The target is the biotin carboxyl carrier protein of acetyl-CoA carboxylase, from the PVC group of bacteria; the stretch used may be one domain of it. This protein carries biotin, attached to a lysine, between the enzyme's active sites.

Target sequence: MVGTFYKSPSPDADAYVKVGDSVDEGTVICIIEAMKVMNQIKADKSGVIQRILVDDATPVEFGQGLFVIA

The binder is an antibody Fv, a heavy and a light variable domain. Residues are numbered straight along each chain. Binder residues are always marked heavy or light; the others belong to the target.

Starting design: VH: QVQLQESGPGLVKPSETLSLTCTVSGYPFDYGLIWGWIRQPPGKGLEWIGSIYGPTMTSYNPSLKTRVTISVDTSKNQFSLKLSSVTAADTAVYYCARTDKPSRSSSKKRRFDFGIWGQGTMVTVSS VL: QSALTQPPSASGSPGQSVTISCTGTSSDIGGNDYVSWYQQHPGKAPKLMIYEVSKRPSGVPDRFSGSKSGNTASLTVSGLQAEDEADYYCSSYVSKLIFVFGGGTKLTVL

Predicted starting complex, target first:
């Protein structure tokens, strides 16, 4: 167990990204909360968000895929 | 049907911690909804205490923030309230509540209104 | 204290219409459309009557209607019936999981 996936900083805020968005390396794409720290996660490459693999507010594990970027 | 039931001691001594649990039945705990605690002193109005989204994202009423903790135990289908250092001013009926689900799946918009409430539990703070 | 201001009481005769106001600020009522109204009979939990300013949940009669203008939301109960006698609370979602409630209005049916 490593954390919780959040697509936005609050449920009333827009998600950082949605399917179809273009992103660059360094673009914030989600939050992973771990040990009470809300970590912004950044895209590791440029491309278009093809798929979001995880539901909002759900547990995630080390190495688990979160996005498909192409 | 989803049902919410508050439980906990009805009498708490001053300076102690008020501790309540809301048990969710009828459906599994839903992380994608907002869960809240609201209280009502006798003869007075409703006061929002705090809310939780997912297991860890919380907000609290500023007037209570230093004394309030809300948490989730998904293995027991429960979320809880702790209010420390209570006084007589904390005597109230305590309600747990959940936001409603969107009425139409095509919109996928989130609701920010409490559509489901527990029956409430009276907590008296007295020596 | 409540963040939203409601009249403490309102009254009407059976068949009449009554409007209850709820005044806030640009950061709550005026800031978005997440305004709700709750009905509470004595000894009972609140019941959602209106959400998103003017929408009715399933099972709520269309004689309950809501609106807002600027920083003031309104609940109108038309065709008053004896069972409408209750306390009514407005509520607003502000942002970031923060909710506020009005002080409540006791509606009496004469």
């Amino acid at each position: 167990m490593v954390g919780t996936f959040y697509k936005s900083p609050s449920p009333d805020a827009d998600a950082y990204v949605k399917v179809g968005d273009s992103v660059d390396e360094g673009t914030v794409i989600c939050i992973i909360e771990a040990m009470k720290v809300m970590n912004q996660i950044k895209a590791d490459k440029s491309g278009v968000i093809q798929r979001i693999l995880v539901d909002d507010a759900t547990p995630v594990e080390f190495g688990q895929g979160l996005f498909v970027i192409a | 049907q989803v049902q919410l039931q508050e439980s906990g001691p009805g009498l708490v001594k001053p300076s102690e911690t008020l501790s309540l649990t809301c048990t969710v039945s009828g459906y599994p705990f839903d992380y994608g909804l907002i869960w809240g605690w609201i209280r009502q002193p006798p003869g007075k109005g409703l006061e929002w205490i705090g809310s939780i989204y997912g297991p860890t994202m919380t907000s609290y009423n500023p007037s209570l923030k230093t004394r309030v903790t809300i948490s989730v135990d998904t293995s027991k289908n429960q979320f809880s309230l702790k209010l420390s250092s209570v006084t007589a001013a904390d005597t109230a009926v305590y309600y747990c509540a959940r936001t409603d689900k969107p009425s139409r799946s095509s919109s996928k918009k989130r609701r920010f209104d409490f559509g489901i409430w527990g029956q409430g539990t009276m907590v008296t703070v007295s020596s | 204290q409540s963040a939203l201001t409601q009249p403490p009481s309102a009254s009407g005769s059976p068949g009449q219409s009554v409007t209850i106001s709820c005044t806030g600020t640009s950061s709550d009522i005026g800031g978005n459309d997440y305004v709700s109204w709750y009905q509470q009979h004595p000894g009972k939990a609140p019941k959602l009557m209106i959400y998103e300013v003017s929408k009715r949940p399933s099972g709520v009669p269309d004689r309950f209607s809501g609106s807002k203008s600027g920083n003031t939301a309104s609940l109108t109960v038309s065709g008053l019936q004896a069972e409408d006698e209750a306390d009514y609370y407005c509520s607003s979602y502000v942002s970031k999981l923060i909710f506020v409630f009005g002080g409540g209005t006791k509606l009496t049916v004469l």

All the structures and binding effects described here are computed predictions, not measurements.

In the model, the starting design sits over a target loop running from S8 to D12, with strand residues T4, Y6 and E33 and the D55 to A57 stretch alongside. Heavy CDR-H2 does much of the work. Heavy Y53 packs against Y6, P11, D56 and A57 and hydrogen-bonds to D56; heavy P55 rests on T4; heavy T56 hydrogen-bonds to Y6 through both backbone and side chain and packs on E33; heavy M57 covers Y6, P9 and S10. From CDR-H1, heavy Y31 meets A57 and heavy I34 meets P11. From CDR-H3, heavy R110 holds P11 and forms a salt bridge with D56, while heavy F112 packs on P11 and D12. Light CDR-L3 closes the other side: light Y93 on D12, light K96 on S10 and D12, light L97 on P11.

This design is the first reference. Each round compares a variant with the reference of the moment.

Round 1: heavy Y53K, heavy G54L, light L97W

What happens when the CDR-H2 tyrosine becomes a lysine, its glycine neighbor gains a leucine side chain, and light L97 becomes a tryptophan? In the reference, heavy Y53 packs on the target's Y6, P11, D56 and A57 and hydrogen-bonds to D56. Heavy G54 only grazes Y6 and A57, and light L97 packs on P11.

The trio is predicted to impair binding, so the reference stays. The model settles on no reliable placement for the new side chains. Lysine lacks tyrosine's aromatic ring, which may matter beside Y6 and P11, but the three substitutions can't be separated.

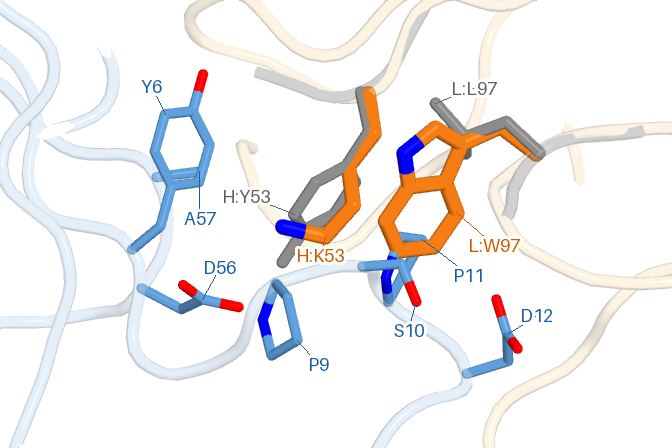
Heavy Y53K and light L97W laid onto the earlier design's pose, with old side chains gray, new ones orange and target residues, including Y6, P11 and D56, blue. Throughout, dashed lines are the polar contacts of just the one model drawn; some don't hold up in repeat predictions, and the text doesn't count them.

Round 2: light Y93L

How much does light Y93 in CDR-L3 depend on being a tyrosine? It packs on the target's D12 and hydrogen-bonds to it. Leucine is greasy and has no polar group.

The variant comes out behind in the prediction, and the reference is unchanged. The new contacts can't be read with confidence. As this is a single substitution, the loss belongs to it, and a likely reason is that leucine's side chain cannot hydrogen-bond to D12.

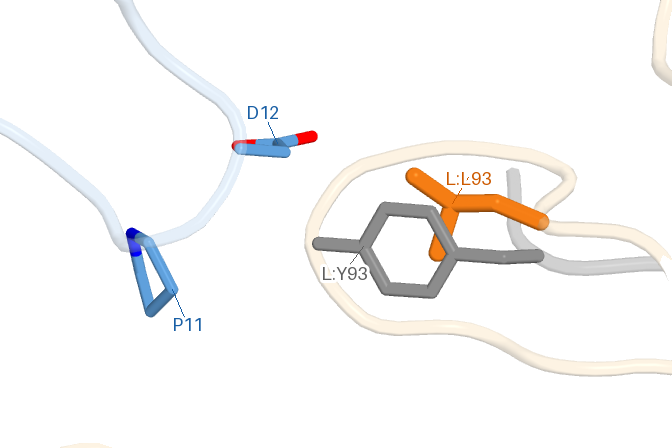
Light Y93L, drawn with target residues P11 and D12.

Round 3: heavy Y53R, heavy F112I

Can arginine stand in for heavy Y53, while isoleucine replaces heavy F112 in CDR-H3? Heavy Y53 contacts the target's Y6, P11, D56 and A57, with a hydrogen bond to D56; heavy F112 packs on P11 and D12.

This pair is expected to hurt, and the reference holds its place. Neither new residue has a dependable modelled position. Both substitutions remove an aromatic ring from the surface around P11, which may be the common cost, though their shares are unknown.

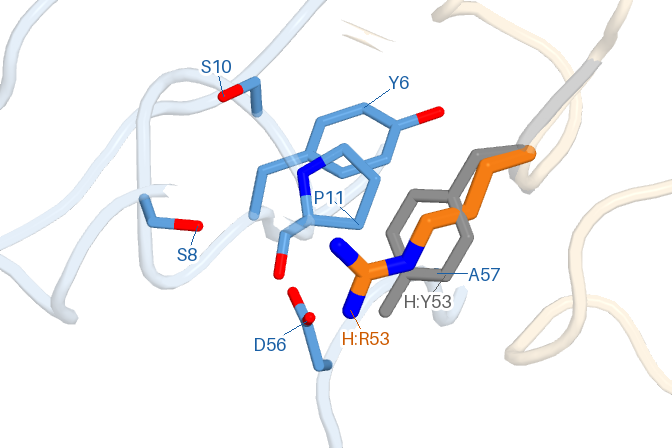
Heavy Y53R laid onto the earlier design's pose, with target residues including Y6, P11 and D56.

Round 4: light S95Y, light K96S, light L97M

What if three neighbors in CDR-L3 change at once? Light S95 merely brushes the target's D12. Light K96 packs on S10 and hydrogen-bonds to D12 through its backbone, and light L97 packs on P11.

The triple variant is expected to be a weaker binder than the reference, which carries on unaltered. No trustworthy arrangement emerges for the new loop residues. Serine is much smaller than lysine and may cover less of S10, but nothing here isolates that effect.

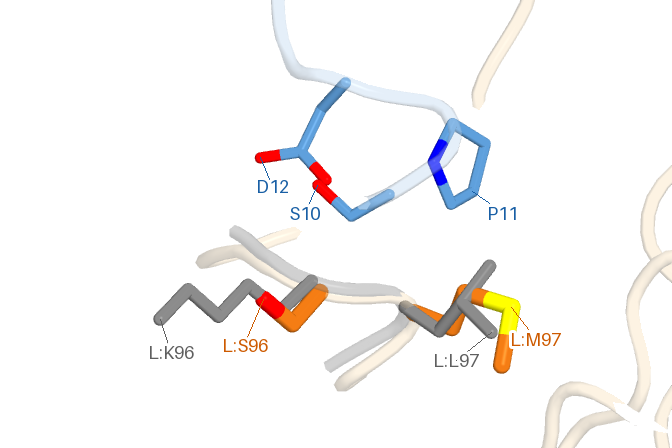
Light K96S and light L97M, with target residues S10, P11 and D12.

Round 5: light K96D

Does the charge at light K96 matter, given that its hydrogen bond to the target's D12 comes from the backbone? The lysine side chain packs on S10. Aspartate is shorter and reverses the charge.

The prediction puts this variant behind, and light K96 remains in the reference. The model is unsure where the aspartate goes. The single substitution carries the whole effect, probably in part because a second negative charge near D12 is unfavorable.

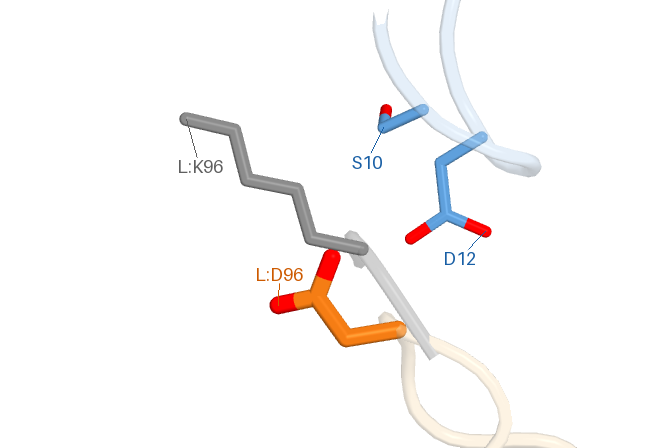
Light K96D, with target residues S10 and D12.

Round 6: heavy G32K

What can a lysine do at heavy position 32 in CDR-H1? The glycine there has no steady contact with the target, though acidic D55 and D56 lie in this region.

The variant is predicted to improve binding, and heavy G32K is carried forward into a new reference. Heavy K32 now forms a salt bridge with D55. The attraction between opposite charges is a likely reason, and with only one substitution made, the gain is its own.

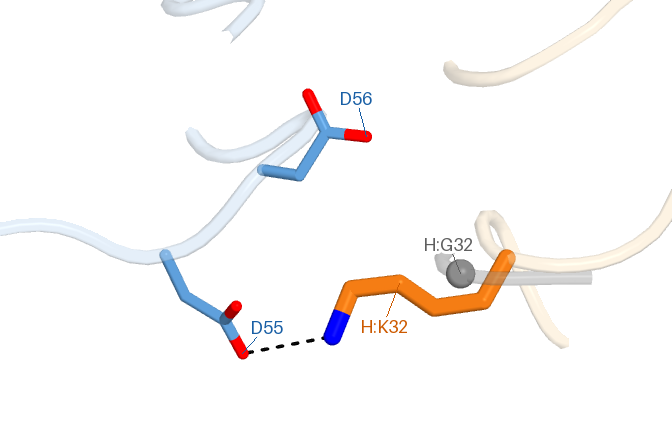
Heavy G32K, with target residues D55 and D56.

Round 7: heavy Y53P, light Y93F

What if heavy Y53 becomes a proline while light Y93 loses only its hydroxyl? In the new reference, heavy Y53 also makes a backbone hydrogen bond to the target's Y6, besides packing on Y6, P11, D56 and A57 and hydrogen-bonding to D56. Light Y93 packs on and hydrogen-bonds to D12.

Together the two are expected to hurt badly, so neither is kept. No firm contacts can be assigned to them. Neither new side chain can form a hydrogen bond, which may weaken the hold on both D56 and D12.

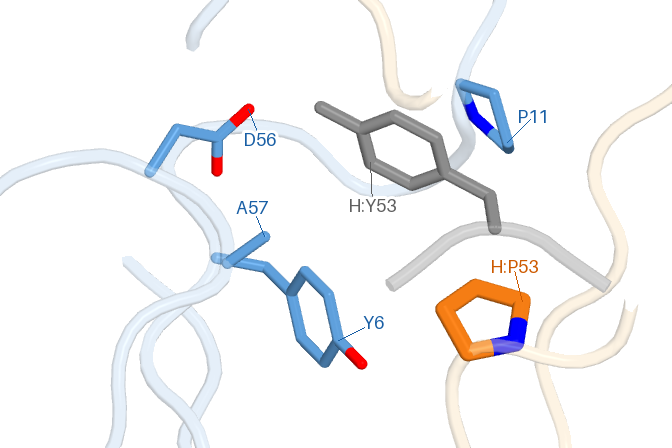
Heavy Y53P, with target residues Y6, P11, D56 and A57.

Round 8: heavy G54I

Is there room for a branched side chain at heavy G54? This CDR-H2 glycine just touches the target's Y6 and A57, next door to the busy heavy Y53.

Apparently not: the variant comes out far behind in the prediction, and the glycine stays. The isoleucine's placement is uncertain. This single substitution adds bulk where there was no side chain at all, so crowding is a reasonable inference.

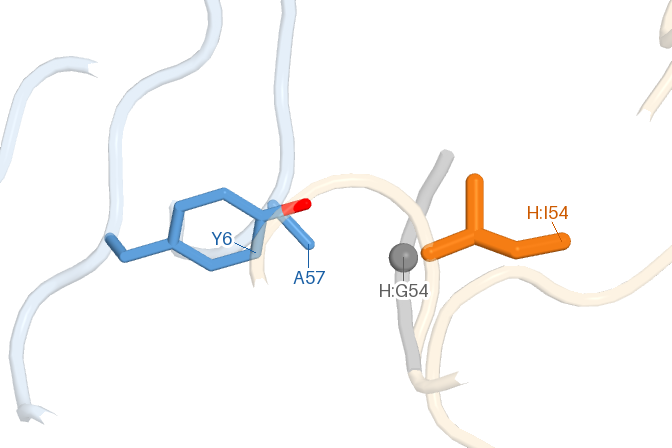
Heavy G54I laid onto the earlier design's pose, with target residues Y6 and A57.

Round 9: heavy Y31H, heavy F112N, light S95A

How does the interface take a histidine at heavy Y31, an asparagine at heavy F112 and an alanine at light S95? Heavy Y31 has only a slight touch on the target's A57 and light S95 a slight one on D12, whereas heavy F112 packs on P11 and D12.

The combination is predicted to impair binding severely, and the reference stands. Its new contacts remain unresolved. Heavy F112N trades a large aromatic side chain for a small polar one beside P11, a plausible source of trouble, but the blame can't be divided.

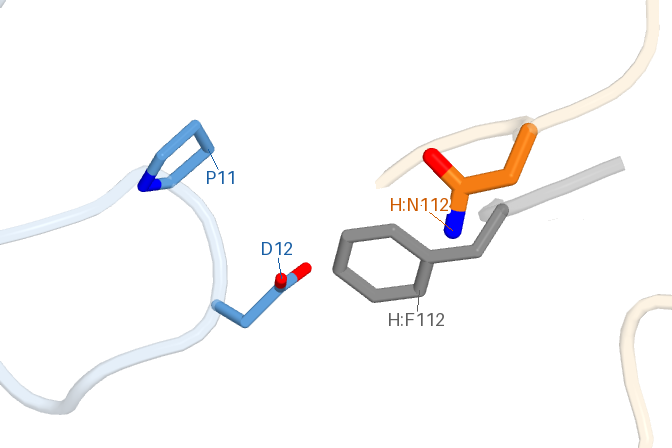
Heavy F112N, with target residues P11 and D12.

Round 10: heavy Y31F, light K96P

Does removing the hydroxyl from heavy Y31 matter, and can proline replace light K96? Heavy Y31 lightly meets the target's A57. Light K96 packs on S10 and gives a backbone hydrogen bond to D12.

The pair is expected to be a much weaker binder, and both substitutions are dropped. Where the new residues settle is unclear. Proline lacks lysine's long side chain and may cover S10 less well, although heavy Y31F shares the round.

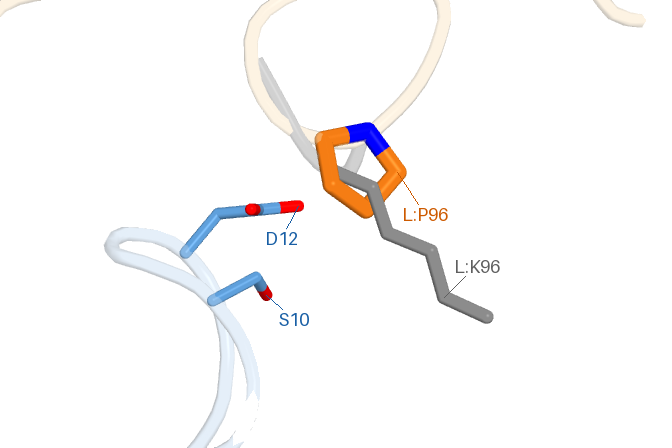
Light K96P, with target residues S10 and D12.

Round 11: heavy S107K

What does an added positive charge do at heavy S107, a CDR-H3 residue with no steady contact on the target?

It is expected to make almost no difference, and the reference keeps its serine. The lysine finds no steady target contact either. Elsewhere, heavy Y53 no longer packs on A57. A charge too far away to meet a partner gives little reason to expect a gain.

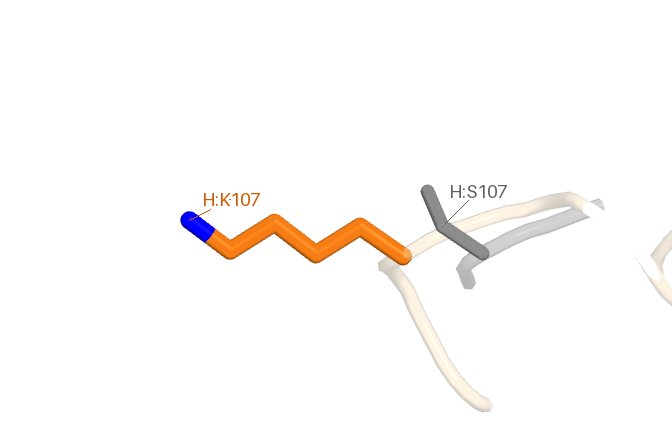
Heavy S107K, with no target residue close enough to be drawn.

Round 12: heavy P55L, heavy T56V, heavy G115A

Can CDR-H2 become greasier at heavy positions 55 and 56, with an alanine at heavy 115 in CDR-H3? Heavy P55 packs on the target's T4 and A57. Heavy T56 hydrogen-bonds to Y6 through its backbone and to Y6 and E33 through its side chain, and also packs on E33. Heavy G115 has no steady contact.

The trio comes out well behind in the prediction, leaving the reference as it was. The replacements have no clear modelled contacts. Valine is close to threonine in size but has no hydroxyl, so losing the side chain's hydrogen bonds is a likely part of the cost.

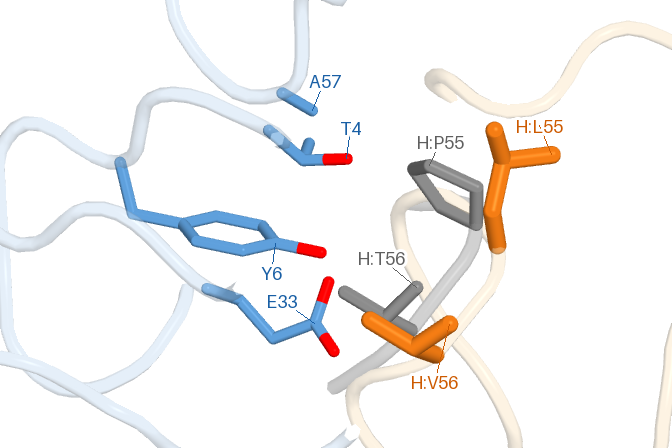
Heavy T56V and heavy P55L, with target residues T4, Y6, E33 and A57.

Round 13: heavy R110N, light Y93W

What if heavy R110 shortens to asparagine while light Y93 grows to tryptophan? In the current reference, heavy R110 packs on the target's P11 and its side chain hydrogen-bonds to the P11 backbone. Light Y93 packs on D12 and hydrogen-bonds to it.

This pair is expected to hurt by a wide margin, and the reference is retained. The model gives no clear view of either replacement. Asparagine is much shorter than arginine and may not reach P11 as well, but light Y93W could be equally responsible.

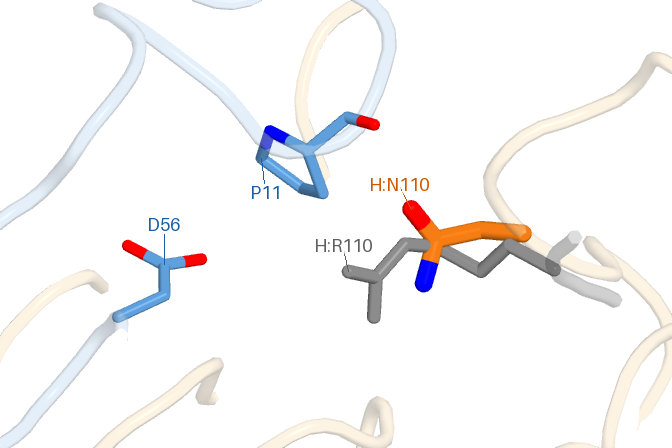
Heavy R110N, with target residues P11 and D56.

Round 14: heavy F29Y, heavy P102A

Can substitutions away from the contact surface matter? Heavy F29 in CDR-H1 and heavy P102 in CDR-H3 both lack steady contacts with the target. One gains a hydroxyl; the other becomes a small alanine.

The pair is predicted to improve binding, and both substitutions join the reference. Yet neither new residue makes a steady target contact, so the contacts don't explain the gain. Nor can it be assigned to one partner.

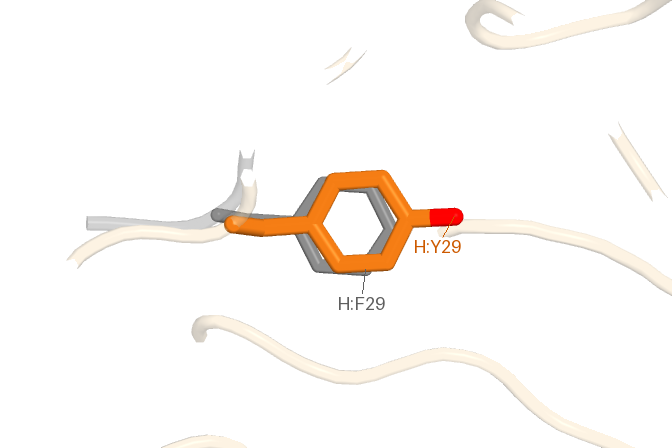
Heavy F29Y, with no target residue close enough to be drawn.

Round 15: heavy P55I, heavy R110T, light S95D

How does the binder respond to isoleucine at heavy P55, threonine at heavy R110 and aspartate at light S95? Heavy P55 packs on the target's T4 and A57, heavy R110 packs on P11 and hydrogen-bonds to its backbone, and light S95 only grazes D12.

The variant is expected to be a far weaker binder, so all three are left behind. Here the new contacts are visible. Heavy I55 moves to P59, heavy T110 hardly meets P11, and light D95 still just brushes D12. Heavy Y31 gains packing on A57, T58 and P59, while heavy M57 loses M38. Threonine's shorter side chain probably accounts for the weaker hold on P11, though not necessarily for the whole loss.

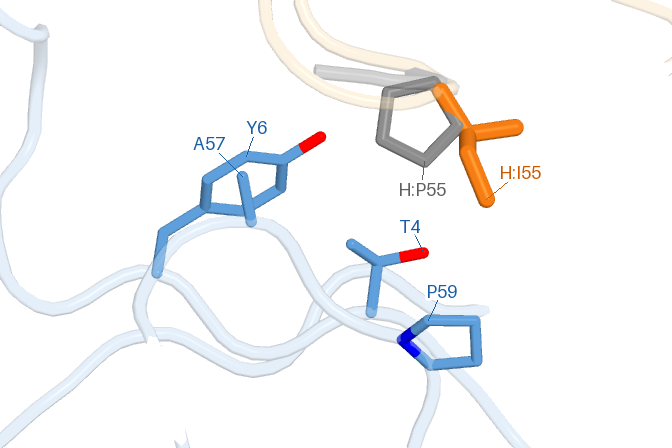
Heavy P55I, with target residues T4, Y6, A57 and P59.

Round 16: heavy Y53R, light Y93S, light K96R

Does arginine at heavy Y53 fare differently in the updated reference, alongside serine at light Y93 and arginine at light K96? Heavy Y53 packs on the target's Y6, P11 and D56, with a backbone hydrogen bond to Y6 and another hydrogen bond to D56. Light Y93 packs on and hydrogen-bonds to D12; light K96 packs on S10 and holds D12 through its backbone.

The prediction places this trio far behind, and the reference doesn't move. None of the new contacts is certain. Two aromatic rings disappear, a likely loss of packing surface. Light K96R keeps the positive charge, but its own effect is hidden in the mixture.

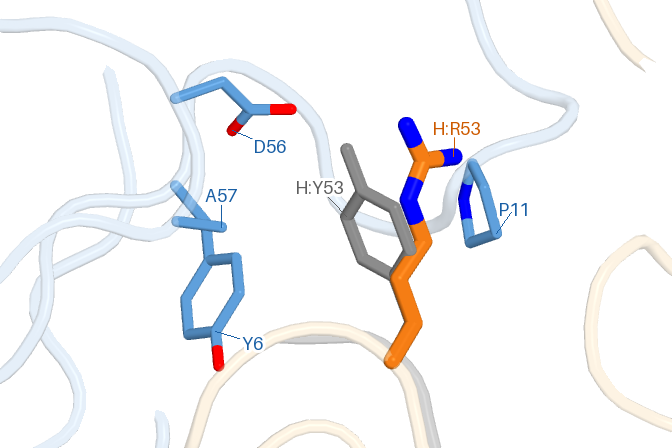
Heavy Y53R laid onto the earlier design's pose, with target residues Y6, P11, D56 and A57.

Round 17: heavy T56K, light K96Q

Could a lysine at heavy T56 profit from the target's acidic E33, while light K96 becomes a neutral glutamine? Heavy T56 already hydrogen-bonds to Y6 and E33 and packs on E33. Light K96 packs on S10 and makes its backbone hydrogen bond to D12.

The pair is predicted to impair binding strongly, and the reference keeps both original residues. No salt bridge to E33 can be claimed, because the modelled placement is unreliable. Lysine is much longer than threonine and may not fit this close contact, but light K96Q could also contribute.

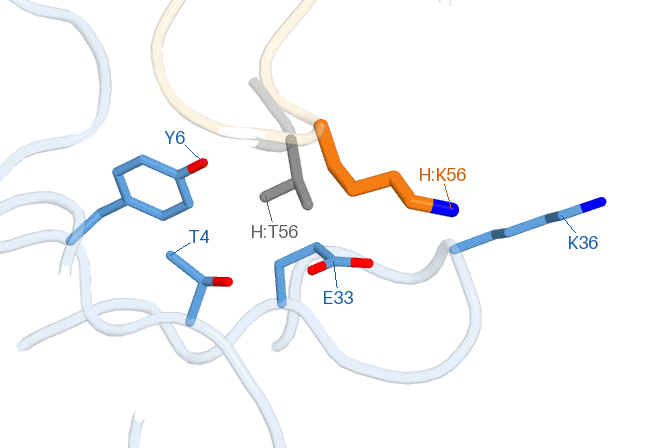
Heavy T56K, with target residues T4, Y6, E33 and K36.

Round 18: heavy Y31L, heavy R104P, heavy R110K

What follows when heavy Y31 becomes leucine, heavy R104 becomes proline and heavy R110 becomes lysine? Heavy Y31 barely reaches the target's A57, and heavy R104 has no steady contact. Heavy R110 packs on P11 and hydrogen-bonds to its backbone.

The trio comes out ahead in the prediction, and all three substitutions enter the reference. Heavy L31 still makes only a light touch on A57, heavy P104 remains without steady contact, and heavy K110 keeps the packing on P11 but not the hydrogen bond. Those contacts don't account for the improvement, and the round can't say which substitution brings it.

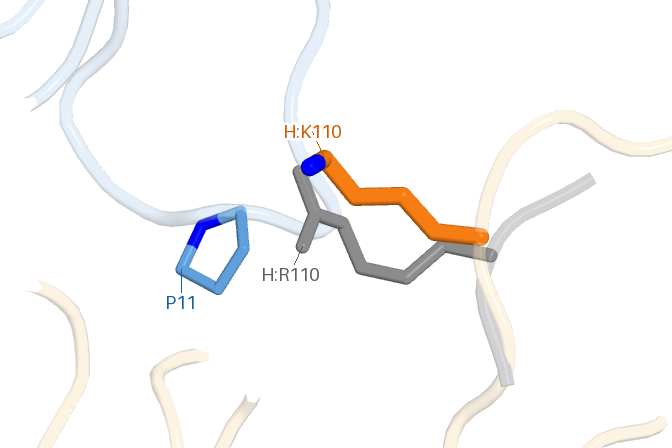
Heavy R110K, with target residue P11.

The design to take away

The reference after round 18 is the overall best. It combines heavy G32K, F29Y, P102A, Y31L, R104P and R110K; the light chain is unchanged. It is predicted to bind far better than the starting design.

Final design: VH: QVQLQESGPGLVKPSETLSLTCTVSGYPYDLKLIWGWIRQPPGKGLEWIGSIYGPTMTSYNPSLKTRVTISVDTSKNQFSLKLSSVTAADTAVYYCARTDKASPSSSKKKRFDFGIWGQGTMVTVSS VL: QSALTQPPSASGSPGQSVTISCTGTSSDIGGNDYVSWYQQHPGKAPKLMIYEVSKRPSGVPDRFSGSKSGNTASLTVSGLQAEDEADYYCSSYVSKLIFVFGGGTKLTVL

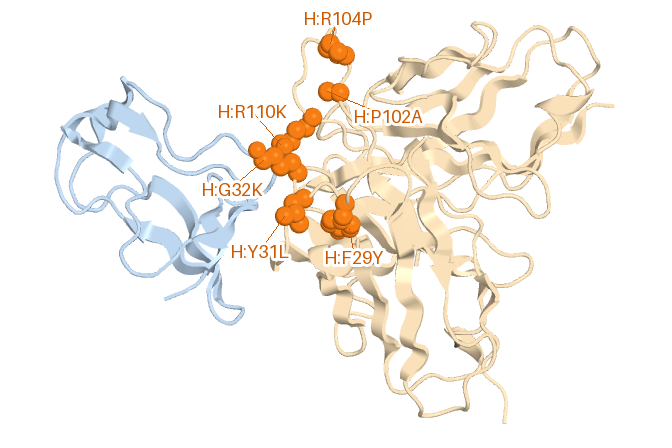
The whole final complex, target pale blue and binder pale orange, with the side chains that differ from the start as orange spheres.

What this target wants from a binder

The predictions favor an aromatic, hydrogen-bonding residue at heavy 53, where tyrosine spans Y6, P11 and D56. Lysine, arginine and proline all fare worse there, though always in company. Beside it, heavy 54 is best left as glycine: isoleucine alone is predicted to be very costly, and a variant containing leucine also falls behind.

Heavy T56 suits Y6 and E33 with a small side chain that can hydrogen-bond. Heavy P55 and M57 complete the CDR-H2 surface; leucine and isoleucine at 55 appear only in losing combinations, and 57 is never varied.

The acidic edge rewards a positive charge in the right place. Heavy K32 pairs with D55, and this is the clearest gain because it stands alone. Heavy S107K shows that charge without a partner is expected to add little.

Around P11, the favored surface is greasy, with heavy I34, heavy F112 and light L97 in contact. At heavy 110, a long, positively charged side chain looks safest: lysine is accepted within a winning trio, while variants with asparagine or threonine lose.

For D12, tyrosine at light 93 is the best supported choice, since leucine alone is predicted to hurt. Light K96 should also stay, above all not as aspartate; the other replacements there are tested only in mixtures.

Finally, residues away from the contact surface deserve attention. Heavy F29Y with P102A is expected to help without touching the target, for reasons the contacts leave open.